# Mutating a nanobody against a plant cysteine proteinase inhibitor

The target, a cysteine proteinase inhibitor from flowering plants: MLQAVATNDPVVQDAADHAVKTIQQRSNSLLPYELKEIVHANAEVLEDFAKLNMVLKVKRGDKEEKFEVEVHHKNEGTYHVNHMEQDHS

The starting nanobody, numbered sequentially rather than by an antibody scheme: QVQLVESGGGLVQPGGSLRLSCAASGFTISSYDMGWYRQAPGKQRELVARFDTGGSTNYADSVKGRFTISGDNAKNTVYLQMNSLKPEDTAVYYCNAVKRISSNPPLAFEYWGQGTQVTVSS

The two are predicted to dock like this:
Amino acid sequence: MLQAVATNDPVVQDAADHAVKTIQQRSNSLLPYELKEIVHANAEVLEDFAKLNMVLKVKRGDKEEKFEVEVHHKNEGTYHVNHMEQDHS
Amino acid sequence: QVQLVESGGGLVQPGGSLRLSCAASGFTISSYDMGWYRQAPGKQRELVARFDTGGSTNYADSVKGRFTISGDNAKNTVYLQMNSLKPEDTAVYYCNAVKRISSNPPLAFEYWGQGTQVTVSS
Repeated sequence: MLQAVATNDPVVQDAADHAVKTIQQRSNSLLPYELKEIVHANAEVLEDFAKLNMVLKVKRGDKEEKFEVEVHHKNEGTYHVNHMEQDHS
Repeated sequence: QVQLVESGGGLVQPGGSLRLSCAASGFTISSYDMGWYRQAPGKQRELVARFDTGGSTNYADSVKGRFTISGDNAKNTVYLQMNSLKPEDTAVYYCNAVKRISSNPPLAFEYWGQGTQVTVSS
């Protein structure tokens, strides 16, 4: 069951950093993406991975963008973005 | 698949030494808090030694100065060197690995080995 977790936990921070790298890699932008804020995070520990659902505010040049991401932290130590969606509101 | 496999247990006389090994697979030991616990018959499992990802160690008072936890990242193995063994050290020794996901609420990966018997007897 997904539970709200502190955004300053090291694993949450690492998962968010990985998600921003994925955003950068998939973008057509020459401007770098920077993580500005983890708005909130929810986590659930499963047998082989932890699921982290996060809302991220990122900065691209002078623009702020908001993403909803699901990141899987595998028990061997790697991170994979399972889903990401930009919020255009 | 995460596995922890202990070895090195056995029968030893008081004052003797043993070295326990915990071979880990499916993760890198440097990314997990690693530890040794023991359980004697009729007693609760108790901490013996822990080694966190920052390099800090913690020992039970009853083993300080006699036991040393260490790691070999190249072999992905954690050791417990046990010196000056006493009959009260007789127990099953378990390797434990913990990777914290969240502190509050507490969420973590946690794994245990099968245990290895240490018997200290005359």

Every structure, gain, loss and tie described here is computed, not measured.

## Gly26Ala, Ser103Lys and Tyr111Gln

Problem. Binder Gly26 in CDR1 grazes target Asn75 and Glu76. In CDR3, Ser103 grazes target Asp9, and Tyr111 hydrogen-bonds to target Asn75 and the Glu47 backbone. Is this mutant predicted to bind more tightly than the reference, the best design so far (here the starting nanobody)?

Solution. No, far less tightly, and no reliable pose emerges. Glutamine may be too short to replace Tyr111's bonds, though any of the mutations could be responsible.

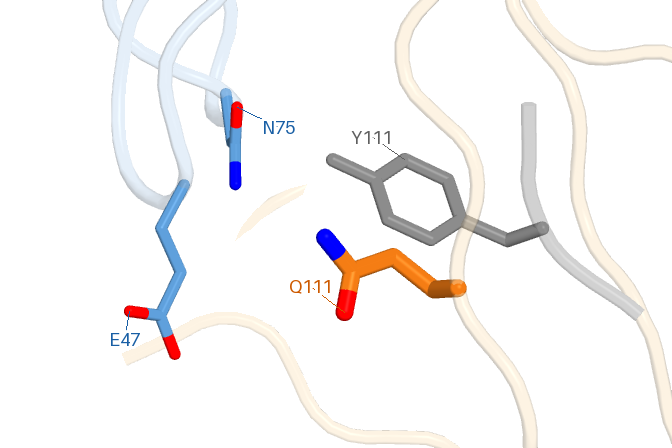
Tyr111Gln beside target Glu47 and Asn75, with the old side chain gray, the new one orange and target residues blue. Throughout, dashed lines are the polar contacts of just the one model drawn; some don't hold up in repeat predictions, and the text doesn't count them.

## Tyr32Pro, Pro105Leu and Tyr111Lys

Problem. Tyr32 in CDR1 hydrogen-bonds to the backbone of target Asn75, Pro105 in CDR3 rests on target Gln3, and Tyr111 bridges target Glu47 and Asn75. Which way, if any, does predicted binding move?

Solution. Sharply downward, with no dependable pose. Two aromatic hydrogen-bond donors go at once, and moving a proline between loops may distort both.

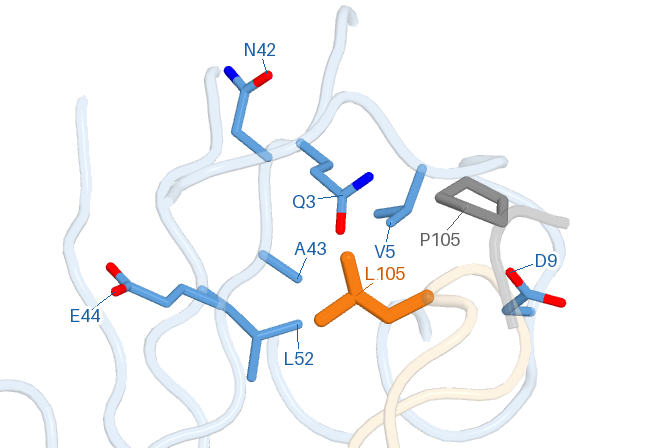
Pro105Leu, overlaid on the reference pose, near target Gln3, Val5 and Ala43.

## Pro105Thr

Problem. Pro105 lies against target Gln3. Is the threonine mutant a stronger or weaker predicted binder?

Solution. Weaker. Thr105 keeps that contact and adds a hydrogen bond to the target's Ala4 backbone, but Val2 and Tyr32 lose target Asn75, and Ile101 loses target Ala50. Proline's rigidity probably positions the loop, which may be worth more than one new bond.

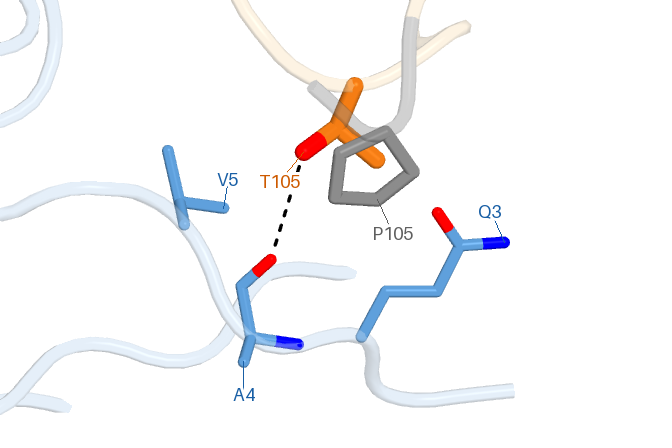
Pro105Thr beside target Gln3, Ala4 and Val5.

## Ile101Phe and Pro105Glu

Problem. Ile101 in CDR3 nestles against target Val11, Val45 and Ala50, while Pro105 meets target Gln3. Does the mutant bind more tightly in the model?

Solution. No, much less tightly, and its placement is uncertain. Phenylalanine may overfill the hydrophobic patch, or losing proline may loosen the loop.

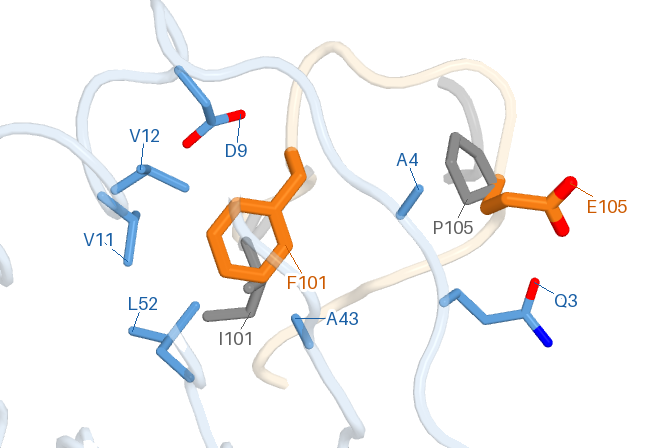
Ile101Phe and Pro105Glu near target Gln3, Asp9 and Val11.

## Tyr32Phe and Ile101Phe

Problem. Tyr32 bonds to the backbone of target Asn75, and Ile101 sits on target Val11, Val45 and Ala50. Where do two phenylalanines take predicted binding?

Solution. Far downward, without a credible pose. Ile101Phe recurs, raising the suspicion of crowding, but the missing tyrosine hydroxyl could also matter.

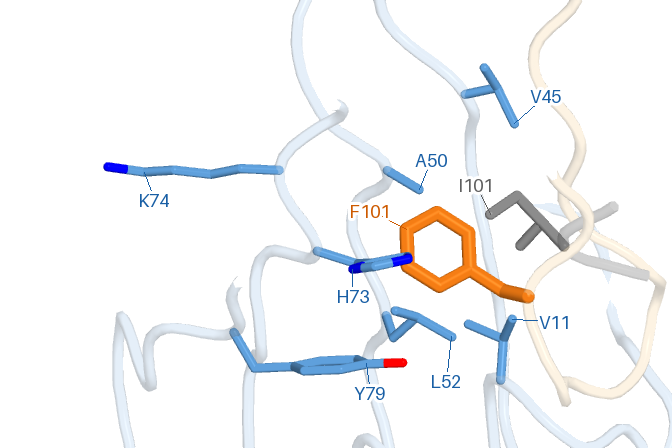
Ile101Phe, overlaid on the reference pose, near target Val11, Val45 and Ala50.

## Ser102Thr

Problem. Ser102 in CDR3 touches target Val5 and hydrogen-bonds to target Asp9. Is the mutant expected to bind more strongly or more weakly?

Solution. Much more weakly, with no reliable pose. Threonine keeps the hydroxyl, so its extra methyl is the likely trouble: a branch beside the backbone could crowd the target or restrict the loop's shape.

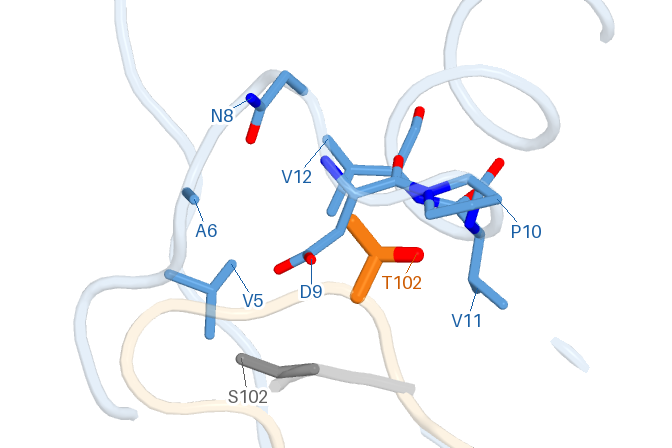
Ser102Thr, overlaid on the reference pose, near target Val5, Asp9 and Val11.

## Phe27Tyr and Ser102Thr

Problem. Phe27 in CDR1 brushes target Asn75 and Glu76, and Ser102 contacts target Val5 and Asp9. Does this pair give tighter predicted binding?

Solution. No, far looser, again without a trustworthy pose. Ser102Thr does that alone, so we learn only that Tyr27 does not rescue it.

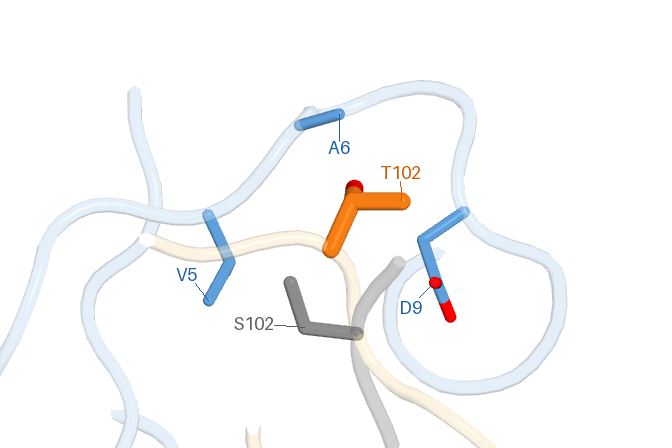
Ser102Thr beside target Val5, Ala6 and Asp9.

## Ser31Lys and Thr53Ser

Problem. Neither Ser31 in CDR1 nor Thr53 in CDR2 makes lasting contact with the target. Does computed binding move, and in which direction?

Solution. Steeply downward, and no convincing pose is found. The contacts do not explain this.

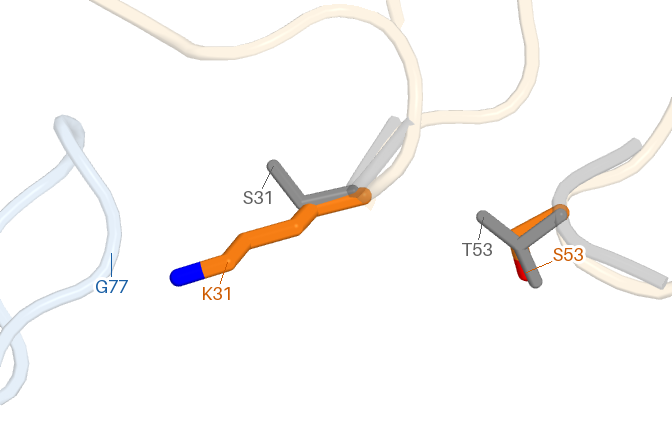
Ser31Lys and Thr53Ser, overlaid on the reference pose, with target Gly77.

## Tyr32Phe and Pro106Leu

Problem. Tyr32 bonds to the backbone of target Asn75, while Pro106 in CDR3 has no consistent target contact. Is the mutant a stronger or weaker binder in the prediction?

Solution. Stronger, and it becomes the reference. Phe32 only grazes target Asn75, and Leu106 brushes target Gln3 and Val45. Val2 leaves target Asn75 to pack against and backbone-bond to target Glu47, Gly26's backbone bonds to target Asn75, and Ile101 loses target Val45 and Ala50. The binder seems to settle differently, though neither mutation can be credited alone. Tyr32's hydroxyl is evidently dispensable here, which points to Ile101Phe in the earlier pairing.

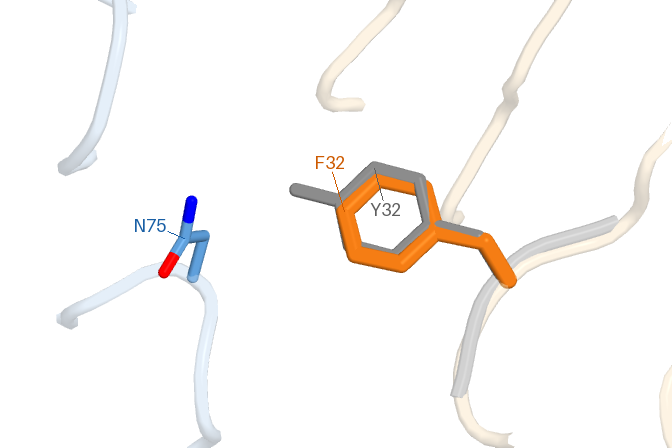
Tyr32Phe beside target Asn75, with the old binder overlaid on the new pose.

## Phe27Trp and Ser102Asp

Problem. Phe27 skims target Asn75, and Ser102 hydrogen-bonds to target Asp9. Is the mutant predicted to bind more tightly than the new reference?

Solution. No, far less tightly, with no dependable pose. Asp102 would bring a negative charge beside target Asp9, and tryptophan may be too bulky for CDR1.

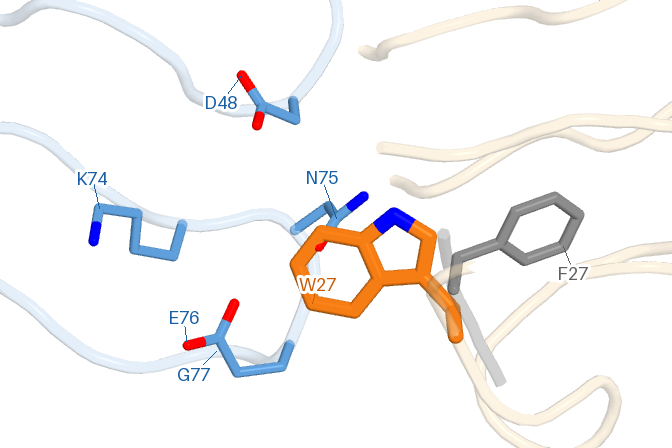
Phe27Trp, overlaid on the reference pose, near target Lys74, Asn75 and Glu76.

## Phe32Thr and Tyr111His

Problem. Phe32 lightly touches target Asn75. Tyr111 lies against target Glu47 and bonds to its backbone and to target Asn75. Which way, if any, does modelled binding shift?

Solution. Far downward, leaving the pose uncertain. Histidine's shorter ring may not span both partners, and threonine removes aromatic bulk that could support CDR1.

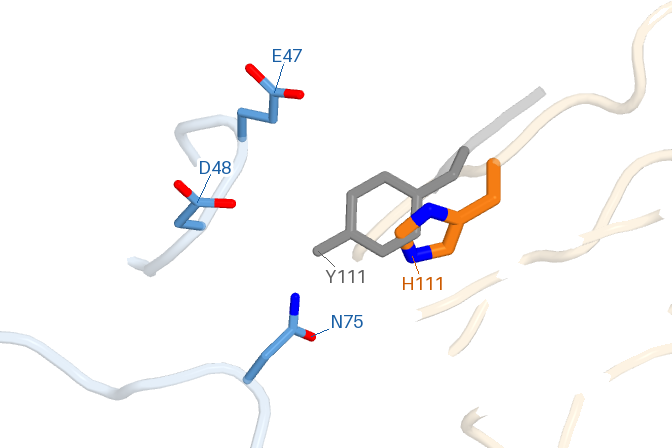
Tyr111His beside target Glu47, Asp48 and Asn75.

## Ala108Lys

Problem. Ala108 in CDR3 makes only glancing contact with target Val45. Does lysine make a stronger or weaker predicted binder?

Solution. Stronger, and the mutation is carried forward. Lys108 still only grazes target Val45, and Phe109 loses target Ala50, so contacts do not account for the gain. Long-range attraction to this acidic target is one possibility.

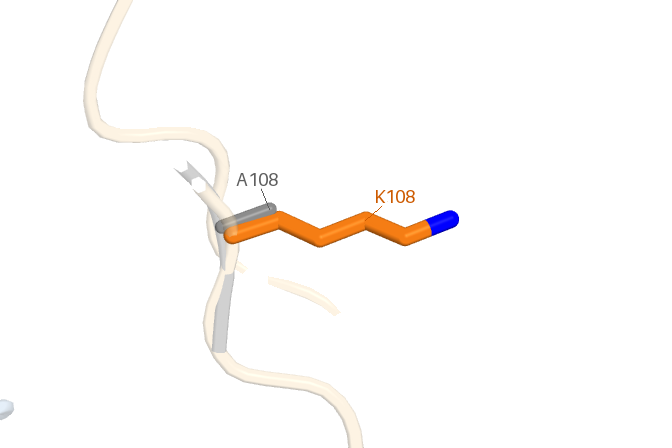
Ala108Lys, with no target residue near enough to draw.

## Phe32Tyr, Ser103Glu and Leu106Met

Problem. Phe32 grazes target Asn75, Ser103 now hydrogen-bonds to target Asp9, and Leu106 brushes target Gln3 and Val45. Is tighter binding predicted?

Solution. No, looser. Tyr32 regains its bond to the backbone of target Asn75, Glu103 holds target Asp9 through its own backbone, and Met106 brushes only target Gln3. The mutant undoes both Phe32 and Leu106, which may explain the decline despite a restored bond.

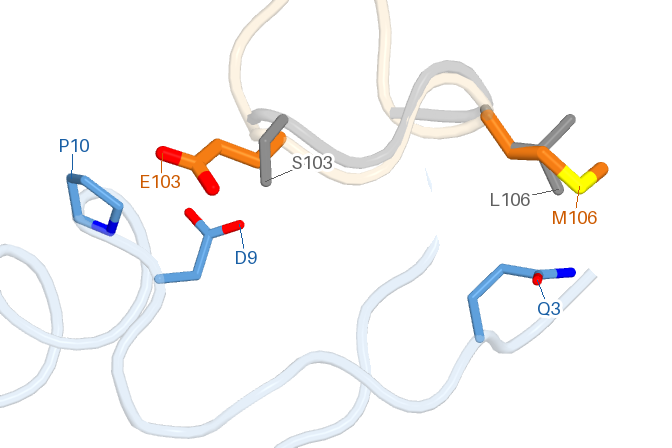
Ser103Glu and Leu106Met near target Gln3, Asp9 and Pro10.

## Ser103Asp, Leu106Val and Phe109Tyr

Problem. Ser103 bonds to target Asp9, and Leu106 skims target Gln3 and Val45. Phe109 in CDR3 sits among target Val45, Asp48, Phe49, Lys74 and Asn75. In what direction, if any, does predicted binding go?

Solution. It stays about level, and the reference is kept. Tyr109 hydrogen-bonds to target His73 and the Ala50 and His73 backbones, Val106 makes only light contacts, and Ile101 picks up target Val11. However, Asp103 loses steady contact, and Leu107 leaves target Val5, Ala43 and Val45. Gains and losses plausibly cancel.

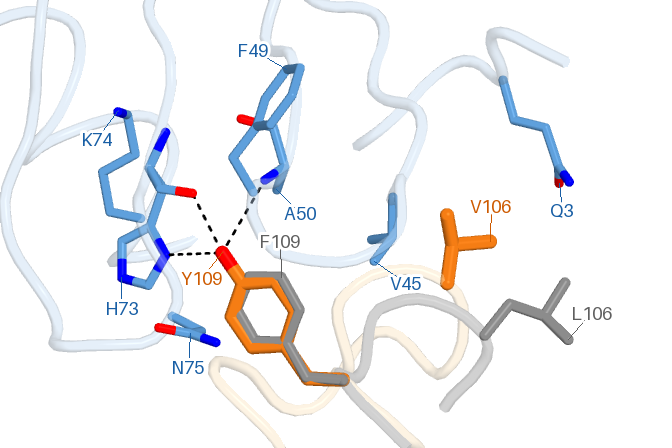
Phe109Tyr and Leu106Val near target Val45, Ala50 and His73.

## Phe32Trp, Phe109Leu and Tyr111Leu

Problem. Phe32 brushes target Asn75, Phe109 covers the patch around target Val45 and Phe49, and Tyr111 links target Glu47 and Asn75. Is this a stronger or weaker computed binder?

Solution. Much weaker, with no credible pose. Leucine offers neither a broad ring nor a hydroxyl, so both CDR3 anchors probably suffer, and Trp32 may add crowding.

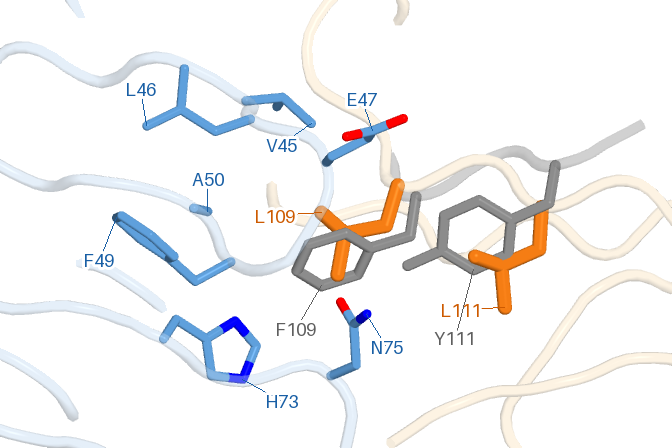
Phe109Leu and Tyr111Leu near target Val45, Glu47, Phe49 and Asn75.

## Ile101Phe, Ser102Tyr and Leu106Lys

Problem. Ile101 now rests on target His73, Ser102 bonds to target Asp9, and Leu106 grazes target Gln3 and Val45. Does the mutant bind more tightly in the model?

Solution. No, far less tightly, and it cannot be placed reliably. Adjacent rings may overfill this stretch, consistent with earlier enlargements at both positions. Lys106's share is unknown.

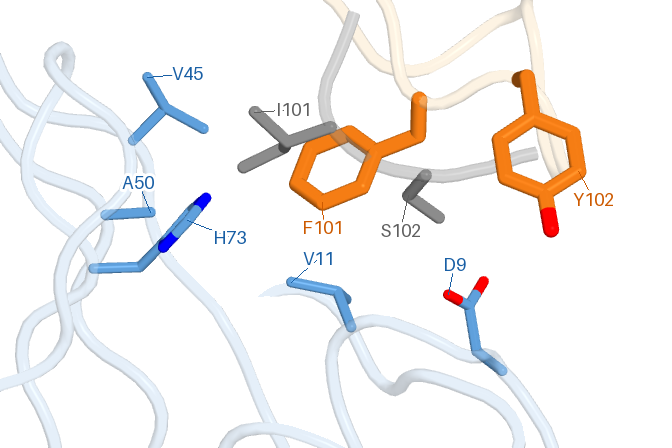
Ile101Phe and Ser102Tyr, overlaid on the reference pose, near target Asp9, Val11 and His73.

## Val98Leu, Ser102Gly and Ser103Glu

Problem. Val98 in CDR3 has no lasting target contact, while Ser102 and Ser103 both hydrogen-bond to target Asp9. Where, if anywhere, does predicted binding move?

Solution. Upward, making this the reference. Leu98 stays off the target, and Gly102 merely brushes target Asp9 and Val11. The backbones of Glu103 and Asn104 bond to target Asp9, and Glu103 leans on target Pro10. Gln1 gains a backbone bond to target Glu47, while Leu107 loses target Ala43 and Val45. Glycine may let the loop present its backbone to the carboxylate, though no mutant isolates it.

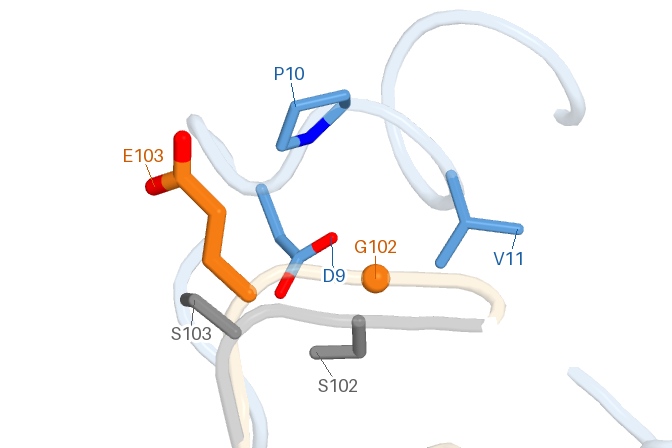
Ser103Glu and Ser102Gly beside target Asp9, Pro10 and Val11.

## Phe32Tyr, Asn104Ser and Leu107Phe

Problem. Phe32 skims target Asn75. In CDR3, Asn104's backbone bonds to target Asp9, and Leu107 rests on target Val5. Is the mutant expected to be a stronger or weaker binder?

Solution. Weaker. Ser104 keeps the backbone bond, and Phe107 spreads across target Val5, Asp9, Val11, Val12, Ala43 and Leu52. Ile101 and Leu106 also gain hydrophobic contacts. Yet Tyr32 only grazes target Asn75, and Gln1 loses its bond to target Glu47. Extra packing at one end may cost the fit at the other.

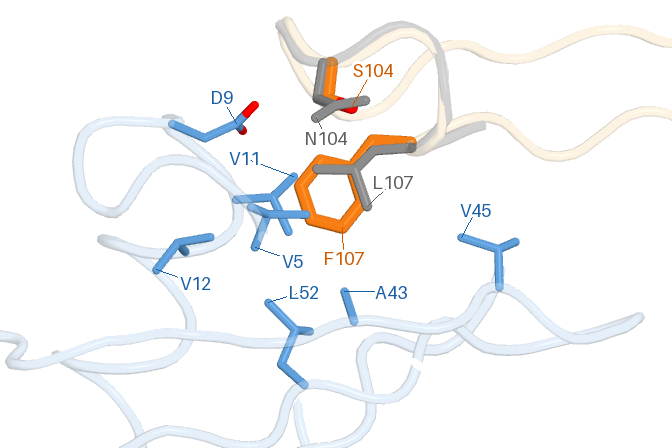
Leu107Phe and Asn104Ser near target Val5, Asp9, Val11 and Leu52.

## Phe27Gly and Asn104Asp

Problem. Phe27 brushes target Asn75, and Asn104 holds target Asp9 through a backbone bond. Does this pair tighten predicted binding?

Solution. No, it loosens it greatly. Asp104 keeps the bond and, like Leu106, gains contact with target Val5. Gly27 loses steady contact, and Gln1 and Val2 both release target Glu47. Phe27 may brace the binder's N-terminus, although an added negative charge near target Asp9 could also hurt.

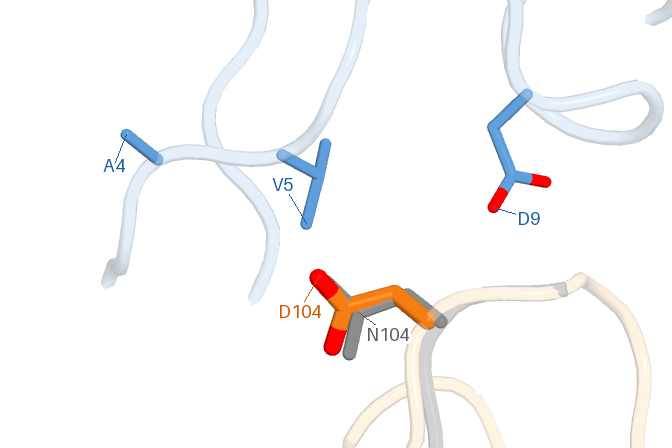
Asn104Asp beside target Ala4, Val5 and Asp9.

## What the target wants

The best design carries Tyr32Phe, Val98Leu, Ser102Gly, Ser103Glu, Pro106Leu and Ala108Lys. It is predicted to bind far better than the start, with a confidently modelled interface.

Its sequence: QVQLVESGGGLVQPGGSLRLSCAASGFTISSFDMGWYRQAPGKQRELVARFDTGGSTNYADSVKGRFTISGDNAKNTVYLQMNSLKPEDTAVYYCNALKRIGENPLLKFEYWGQGTQVTVSS

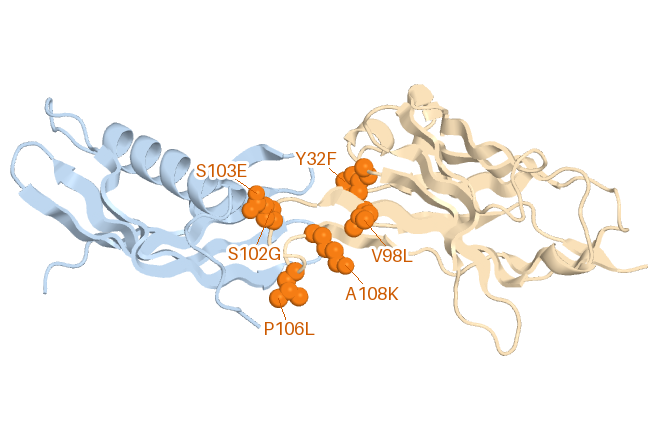
The final complex, with the target pale blue, the binder pale orange and mutated side chains as orange spheres.

The predictions favor two aromatic anchors in CDR3. Phe109 covers target Val45, Asp48, Phe49, Ala50, Lys74 and Asn75, and tyrosine appears tolerable there. Tyr111 supplies a ring and hydrogen bonds for target Glu47 and Asn75; every mutant replacing it fares far worse, though each carries other mutations. Around these anchors, the backbones of Gln1 and Val2 bond to target Glu47, Gly26's backbone bonds to target Asn75, and Lys99 bonds to that residue's backbone.

At target Asp9, the predictions favor backbone bonds from positions 103 and 104, preceded by a very small residue at 102. Medium aliphatic side chains suit the contacts nearby: Ile101 on target His73, Leu106 on target Gln3 and Leu107 on target Val5. The models also favor Pro105, Lys108 and Phe27, and the best designs have phenylalanine at 32.

They disfavor threonine or anything larger at 102 and, less certainly, phenylalanine at 101. Above all, avoid judging a mutation by its new contacts alone, since several mutants gain locally while losing their predicted hold elsewhere.